User: The target is the uncharacterized protein MJ0206 from Methanocaldococcus jannaschii: MEFIIKAKGHKNVSATHKTTLEITKEDYLTPTGHCIIGIDADKSMTDFSEEFKEKLRNAKKIIVEIEVEGIKDTIIGEGHKDLILNHPTDMVIRKSNYICPRTLMINANKSAKDINREIVKKLKEGKELIFKIIV

The starting design is an 80-residue minibinder: MLKIEIEVKEATKFNPLSATVKTPDRVIRFKFEKLKGSLPNRPVYKATIYNGGKKKEEEAVLKSLESVVNFAEDYVEELQ

A model of the two together, with the target as the first chain:
């Protein structure tokens, strides 16, 4: 089962946060937003079906595929039964096991710091980000 | 599971907007002072962060009390 979100890069994308990666429906990014790789997202966790939320919560493996202009990167992490999955604007991939309303998945193998720097370069140019969640 | 406790205190006449984050092994304190000239829909604050006697300053956009919680979460999680 998969869910696709389209977002935009921004000149202030740094992708330097050591433990998280985030996309948001909000339309701004300051230089201190080290985890945010995409803004103006077309969907949020409020758009997940209840079936998709249950699959995420029960998933031993969640795959996130990031694509910018044909260049792909893959993030693998886990669901958890306590995932809230209702945040209206933000979703956060975490290397840790911390759960808050923004948390999409935990124990991820990559954060913003770890994604392909060619993707980050294109995001700094404002290019479109495709963010695909696969369970 | 990582456990953090976050307390946010709204600004008063005597004290700035602030937050305190407690984890099992540390207490981190945040002070936020609104910068002049920021836009009403994108208020910019100078964040002063006190961690174990060390002081750091950053800029943050804080539109709500949730924004303050999120800022503190992001900072503390990166220390883990």
């Amino acid at each position: 089962m998969e869910f696709i979100i389209k977002a935009k890069g921004h000149k202030n994308v740094s992708a330097t946060h050591k433990t998280t990666l985030e996309i948001t429906k909000e339309d701004y990014l300051t230089p201190t937003g080290h985890c945010i790789i995409g803004i103006d997202a077309d969907k949020s966790m409020t758009d997940f079906s209840e079936e998709f939320k249950e699959k995420l919560r029960n998933a031993k493996k969640i795959i996130v595929e990031i694509e910018v202009e044909g260049i792909k990167d893959t993030i693998i992490g886990e669901g958890h039964k306590d995932l809230i999955l209702n945040h209206p604007t933000d979703m956060v991939i975490r290397k840790s096991n911390y759960i808050c309303p923004r948390t999409l998945m935990i124990n991820a193998n990559k954060s913003a710091k770890d994604i392909n720097r060619e993707i980050v370069k294109k995001l700094k140019e404002g290019k479109e980000l495709i963010f695909k969640i696969i369970v | 599971m990582l456990k953090i406790e976050i307390e946010v205190k709204e600004a008063t006449k005597f004290n700035p907007l602030s937050a305190t984050v407690k984890t099992p092994d540390r207490v981190i304190r945040f002070k936020f002072e609104k910068l002049k000239g920021s836009l009403p829909n994108r208020p910019v604050y100078k964040a002063t962060i006190y961690n174990g006697g060390k002081k750091k300053e950053e800029e943050a956009v804080l539109k709500s009390l949730e924004s303050v919680v999120n800022f503190a979460e992001d900072y503390v999680e990166e220390l883990q």

What does the site look like?

Expert: The binder's helix, including N70, E73, D74, E77 and E78, lies across the target's H17 to T20 stretch and its arginines R94 and R102. The binder's N-terminal loop rests by target N97 and Y98, and its fifth strand meets the target loop carrying Y28, T30 and T32. All structures and binding effects here are model predictions, so experiments might show something different.

User: Classify the binder edit N70Q as affinity-enhancing, affinity-reducing or neutral.

Expert: Strongly affinity-reducing, by prediction, so the starting design remains the parent sequence. N70, on the helix, hydrogen-bonds to target R102 and lies against it. With glutamine, the binder has no reliable placement. The amide is retained but reaches one carbon farther, which suggests that length matters here.

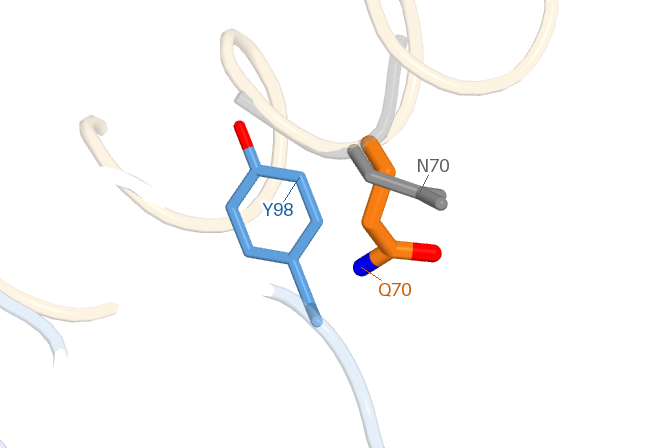
N70Q near target Y98, with the old binder laid onto the new pose, the old side chain gray, the new one orange and the target blue. Dashes in these pictures mark polar contacts in a single prediction; some don't hold up in repeat predictions, and the text doesn't count them.

User: Would you keep the E73W candidate or drop it?

Expert: Drop it; predicted binding suffers badly. E73, on the helix, forms a salt bridge with target R102, hydrogen-bonds to Y98 and touches C100. The tryptophan candidate cannot be docked with confidence, plausibly because a bulky neutral ring cannot replace a carboxylate beside arginine.

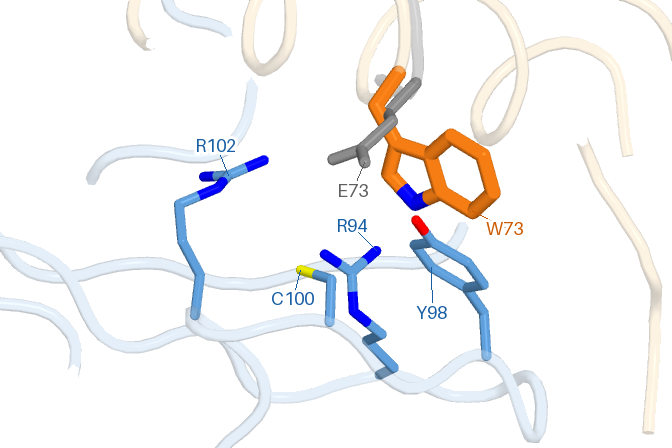
E73W with target R94, Y98, C100 and R102.

User: Is K46R/K54T/E59V harmful or helpful?

Expert: Neither, apparently; predicted binding hardly shifts, and the parent sequence stays. Strand positions 46 and 54 make no lasting target contact before or after. Position 59 hydrogen-bonds to target T32 through its backbone, which valine does too. Elsewhere, binder R42 gains a salt bridge to target D27, while binder M1, I4 and E73 lose some packing.

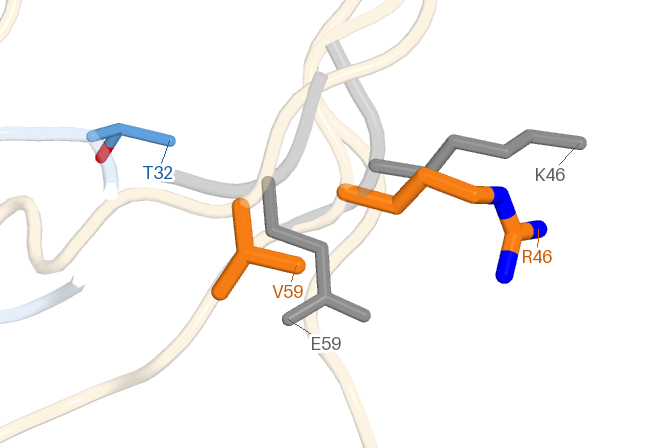
E59V and K46R, shown with target T32.

User: How would you classify E78T for affinity?

Expert: As sharply reducing it in the model. E78, late in the helix, leans on target H17 and K18 and hydrogen-bonds to the K18 backbone. Threonine leaves the binding mode unresolved. Its short, branched side chain may be unable to reach that backbone.

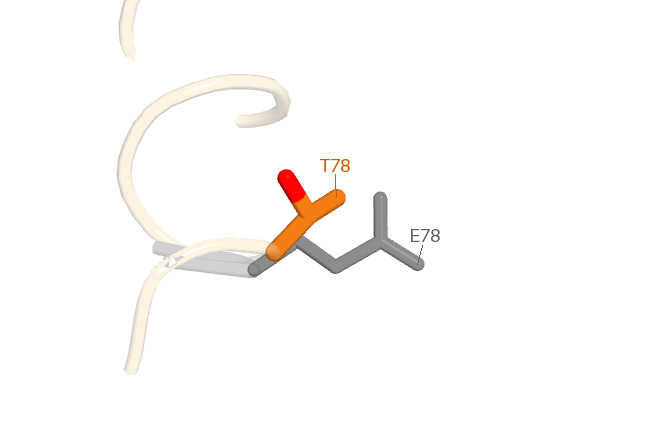
E78T, with the old binder overlaid on the new pose.

User: Keep or drop L2D?

Expert: Drop it; binding is expected to weaken. L2, in the N-terminal loop, sits against target Y98 and makes a backbone hydrogen bond to N97. No dependable arrangement emerges with aspartate, whose small charged group probably suits the aromatic ring less well than leucine does.

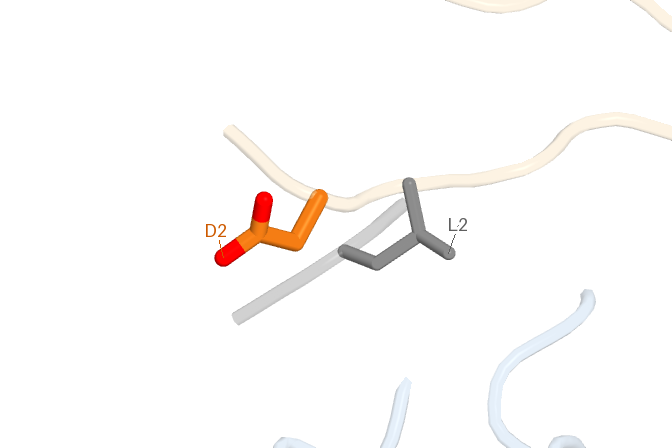
L2D, with the old binder superimposed on the new pose.

User: Does S67H harm or help?

Expert: It helps, according to the prediction, and joins the parent sequence. S67, on the helix, has no steady partner on the target, whereas histidine hydrogen-bonds to target E26. The longer side chain seems to span a gap that serine cannot. The salt bridge from binder R42 to target D27 also appears, though it brought no net gain in the K46R/K54T/E59V candidate.

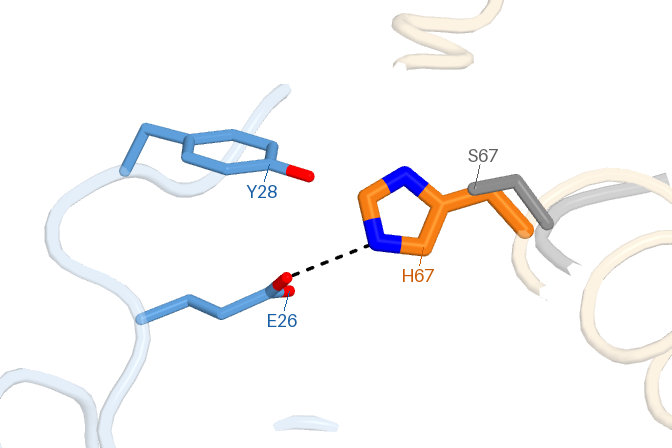
S67H with target E26 and Y28.

User: Is E78Q affinity-enhancing, affinity-reducing or neutral?

Expert: Affinity-reducing, as modelled, though less severely than threonine. Glutamate's contacts with target H17 and K18 give way to an uncertain placement. Glutamine has nearly the same shape, so the negative charge may be useful near those residues, at least in this parent sequence.

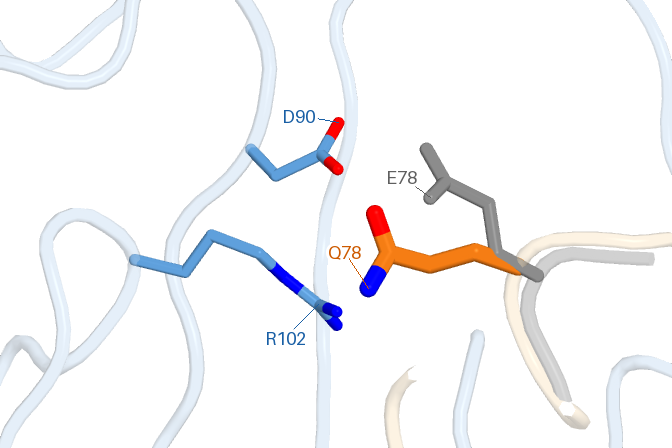
E78Q with target D90 and R102, the old binder laid onto the new pose.

User: Would you keep A60V?

Expert: No; computed binding falls steeply. A60, on the fifth strand, only grazes target T32, and with valine the complex is poorly defined. So slight a contact does not explain the loss, although the added bulk could crowd the target loop or the binder's own fold.

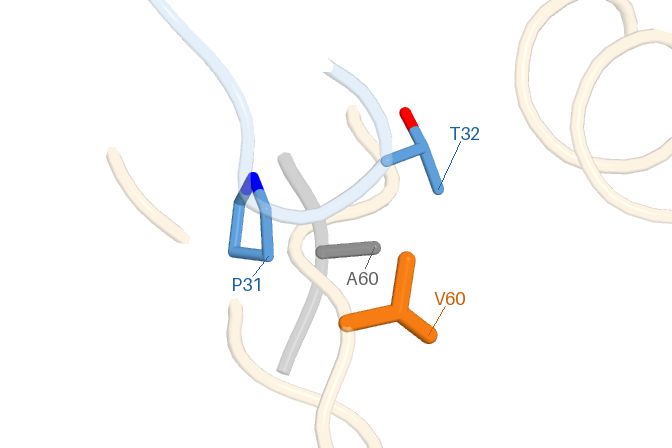
A60V with target P31 and T32.

User: Is I4M harmful or helpful?

Expert: Very harmful, the prediction suggests. I4, in the N-terminal loop, nestles against target Y98, but the methionine candidate finds no convincing position. Both residues are hydrophobic, so isoleucine's compact, branched shape may be what counts.

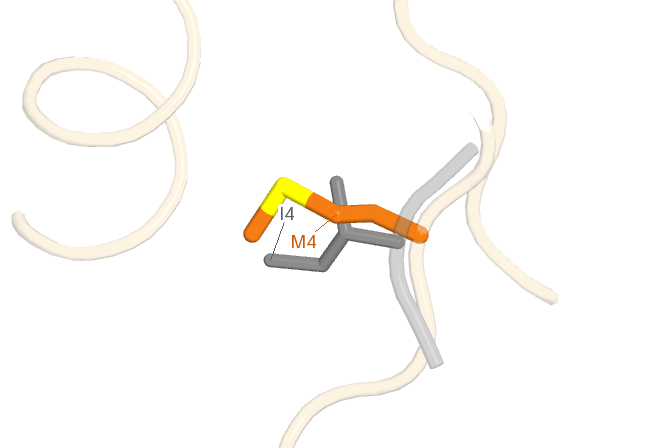
I4M, with the old binder aligned to the new pose.

User: Classify R42L by its effect on affinity.

Expert: Slightly enhancing in the model, and it is carried forward. R42, in a binder loop, forms a salt bridge with target D27 and rests on Y28. Leucine gives up the bridge and keeps the ring contact, implying that nonpolar packing matters more here than the charge pair.

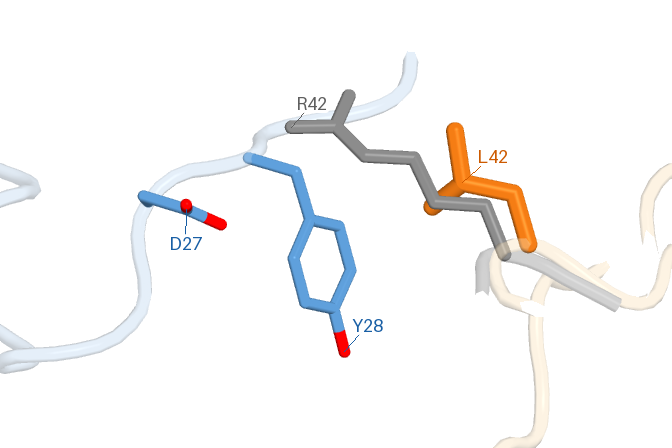
R42L with target D27 and Y28.

User: Should L42M be kept or dropped?

Expert: Kept; predicted binding improves, and M42 enters the parent sequence. Leucine and methionine both lie against target Y28, so the contacts alone do not explain the gain. A longer, flexible side chain may fit the ring more closely.

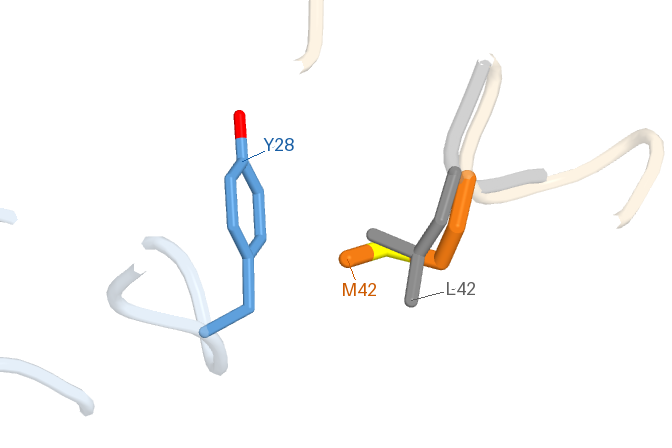
L42M beside target Y28.

User: Does M1D help or harm?

Expert: It is predicted to do considerable harm. In the parent sequence, the N-terminal M1 touches target N97, and with aspartate the docking becomes unreliable. As with L2D, swapping a hydrophobic side chain for a short acid probably removes useful packing.

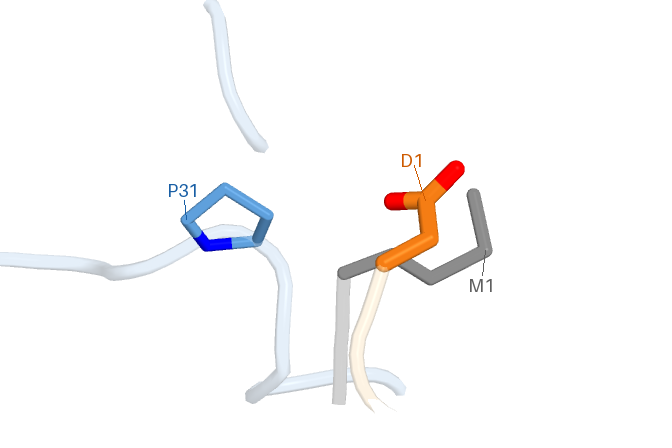
M1D with target P31, the old binder overlaid on the new pose.

User: Does V61Y enhance affinity, reduce it or leave it alone?

Expert: It reduces predicted affinity. V61, on the fifth strand, fits against target Y28 and T30, while tyrosine retains only T30. Binder E59 also loses its backbone hydrogen bond to target T32, and other contacts rearrange. The large ring may push the strand out of position, outweighing gains such as a salt bridge from binder E73 to target R94.

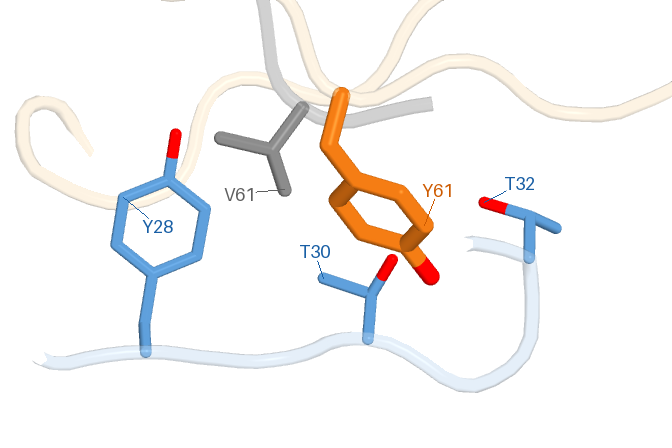
V61Y with target Y28, T30 and T32.

User: Would you keep or drop E78S?

Expert: Drop it; modelled binding is far poorer. Where glutamate engages target H17 and K18, serine yields no trustworthy complex. Like threonine, it offers a short hydroxyl side chain that probably falls short of the K18 backbone.

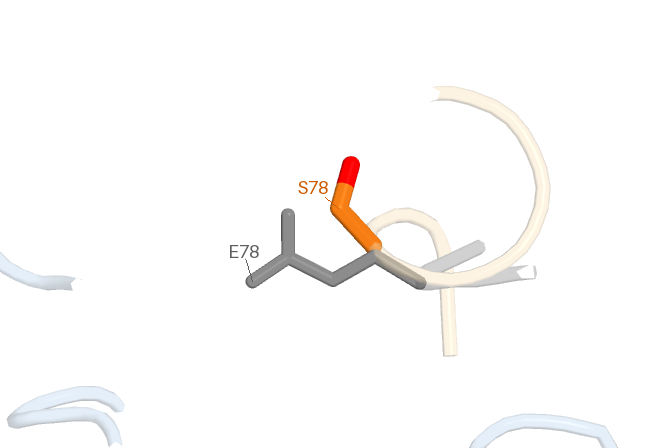
E78S, with the old binder superimposed on the new pose.

User: Is D74Y harmful or helpful?

Expert: Harmful, going by the prediction. D74, on the helix, makes a backbone hydrogen bond to target H17 and a salt bridge with R102, despite sitting near the like-charged E22. Tyrosine keeps the backbone bond, hydrogen-bonds to target E22 and R102, and presses against H17, T20, C35 and R102.

However, that salt bridge is gone, binder M42 and V61 leave target Y28, and binder E59 loses its bond to T32. The richer local contacts seem to come at the expense of the fit elsewhere.

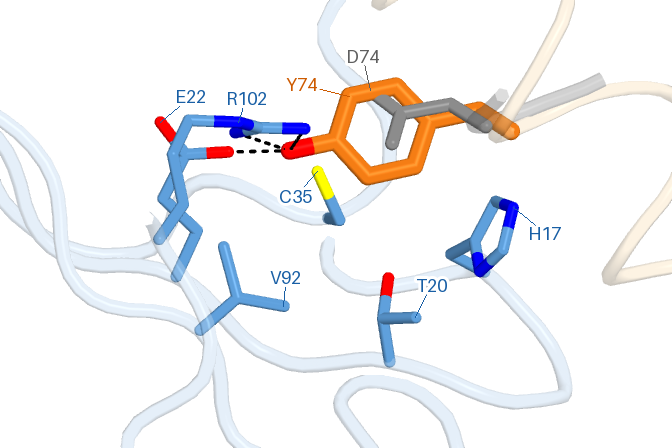
D74Y with target H17, T20, E22, C35, V92 and R102.

User: How would you classify M42W/N70E/D74S?

Expert: As greatly reducing computed affinity. The edits alter the loop contact with target Y28 and the helix contacts with R102, and no clear binding mode remains. Serine cannot form D74's salt bridge, and glutamate lengthens position 70 as glutamine does, but no single edit can be blamed.

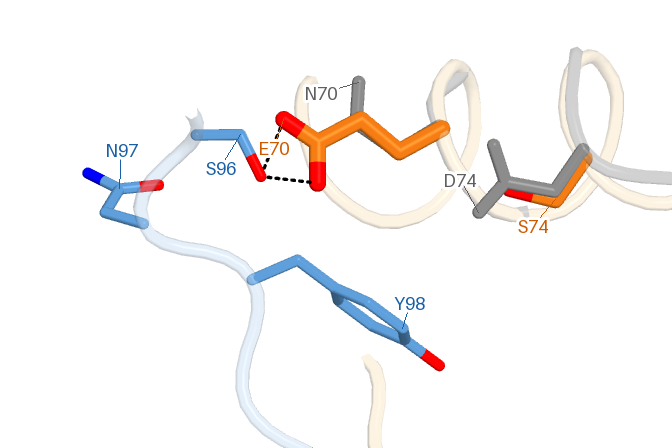
N70E and D74S with target S96, N97 and Y98, the old binder laid onto the new pose.

User: Would you keep N15S/V69R/E78N or drop it?

Expert: Keep it; predicted binding improves, and it becomes the parent sequence. Loop position 15 has no stable target contact either way. On the helix, V69 has none, while arginine brushes target Y98, C100 and P101. N78 loses glutamate's packing against target K18 but preserves the H17 contact and the hydrogen bond to the K18 backbone. Elsewhere, binder E73 gains a salt bridge to target R94, binder M1 and E66 settle against target H80 and H87 respectively, and binder E77 loses its packing with target T20.

No edit is isolated, so the credit belongs to the combination. In this setting, position 78 evidently can do without a charge.

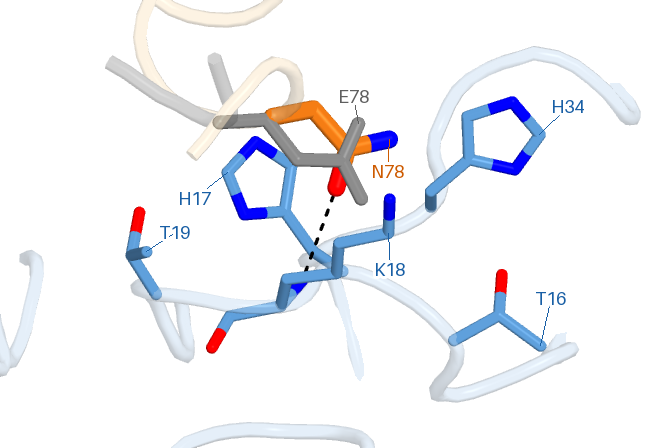
E78N with target T16, H17, K18, T19 and H34.

User: Which design comes out best overall?

Expert: The one carrying N15S/R42M/S67H/V69R/E78N. It is predicted to bind far better than the start, with moderate confidence in its interface.

Its sequence is: MLKIEIEVKEATKFSPLSATVKTPDRVIRFKFEKLKGSLPNMPVYKATIYNGGKKKEEEAVLKSLEHVRNFAEDYVENLQ

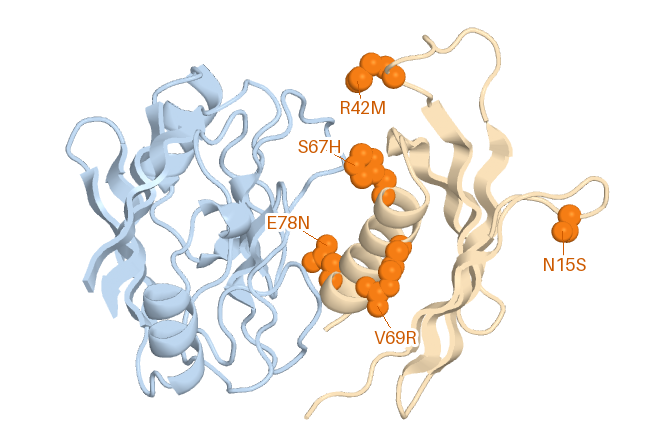
The whole final complex, with the target pale blue, the binder pale orange and side chains that differ from the start as orange spheres.

User: What does this target want from a binder?

Expert: The predictions favor a polar, acidic helix facing target R94 and R102, with binder E73, D74 and E77 supplying salt bridges and N70 a short amide. They also favor histidine at 67 to reach target E26. Position 78 appears to need a hydrogen bond to the target's K18 backbone, made by glutamate, or by asparagine alongside N15S/V69R. Threonine, serine and glutamine all fare worse there.

Around the helix, they favor well-fitted hydrophobic side chains: binder M1, L2 and I4 against the target's N97 to I99 stretch, and binder M42 and V61 against target Y28. They argue against aspartate at binder positions 1 and 2, methionine at 4, and added bulk at 60, 61, 70, 73 or 74, even when a larger residue makes new contacts of its own.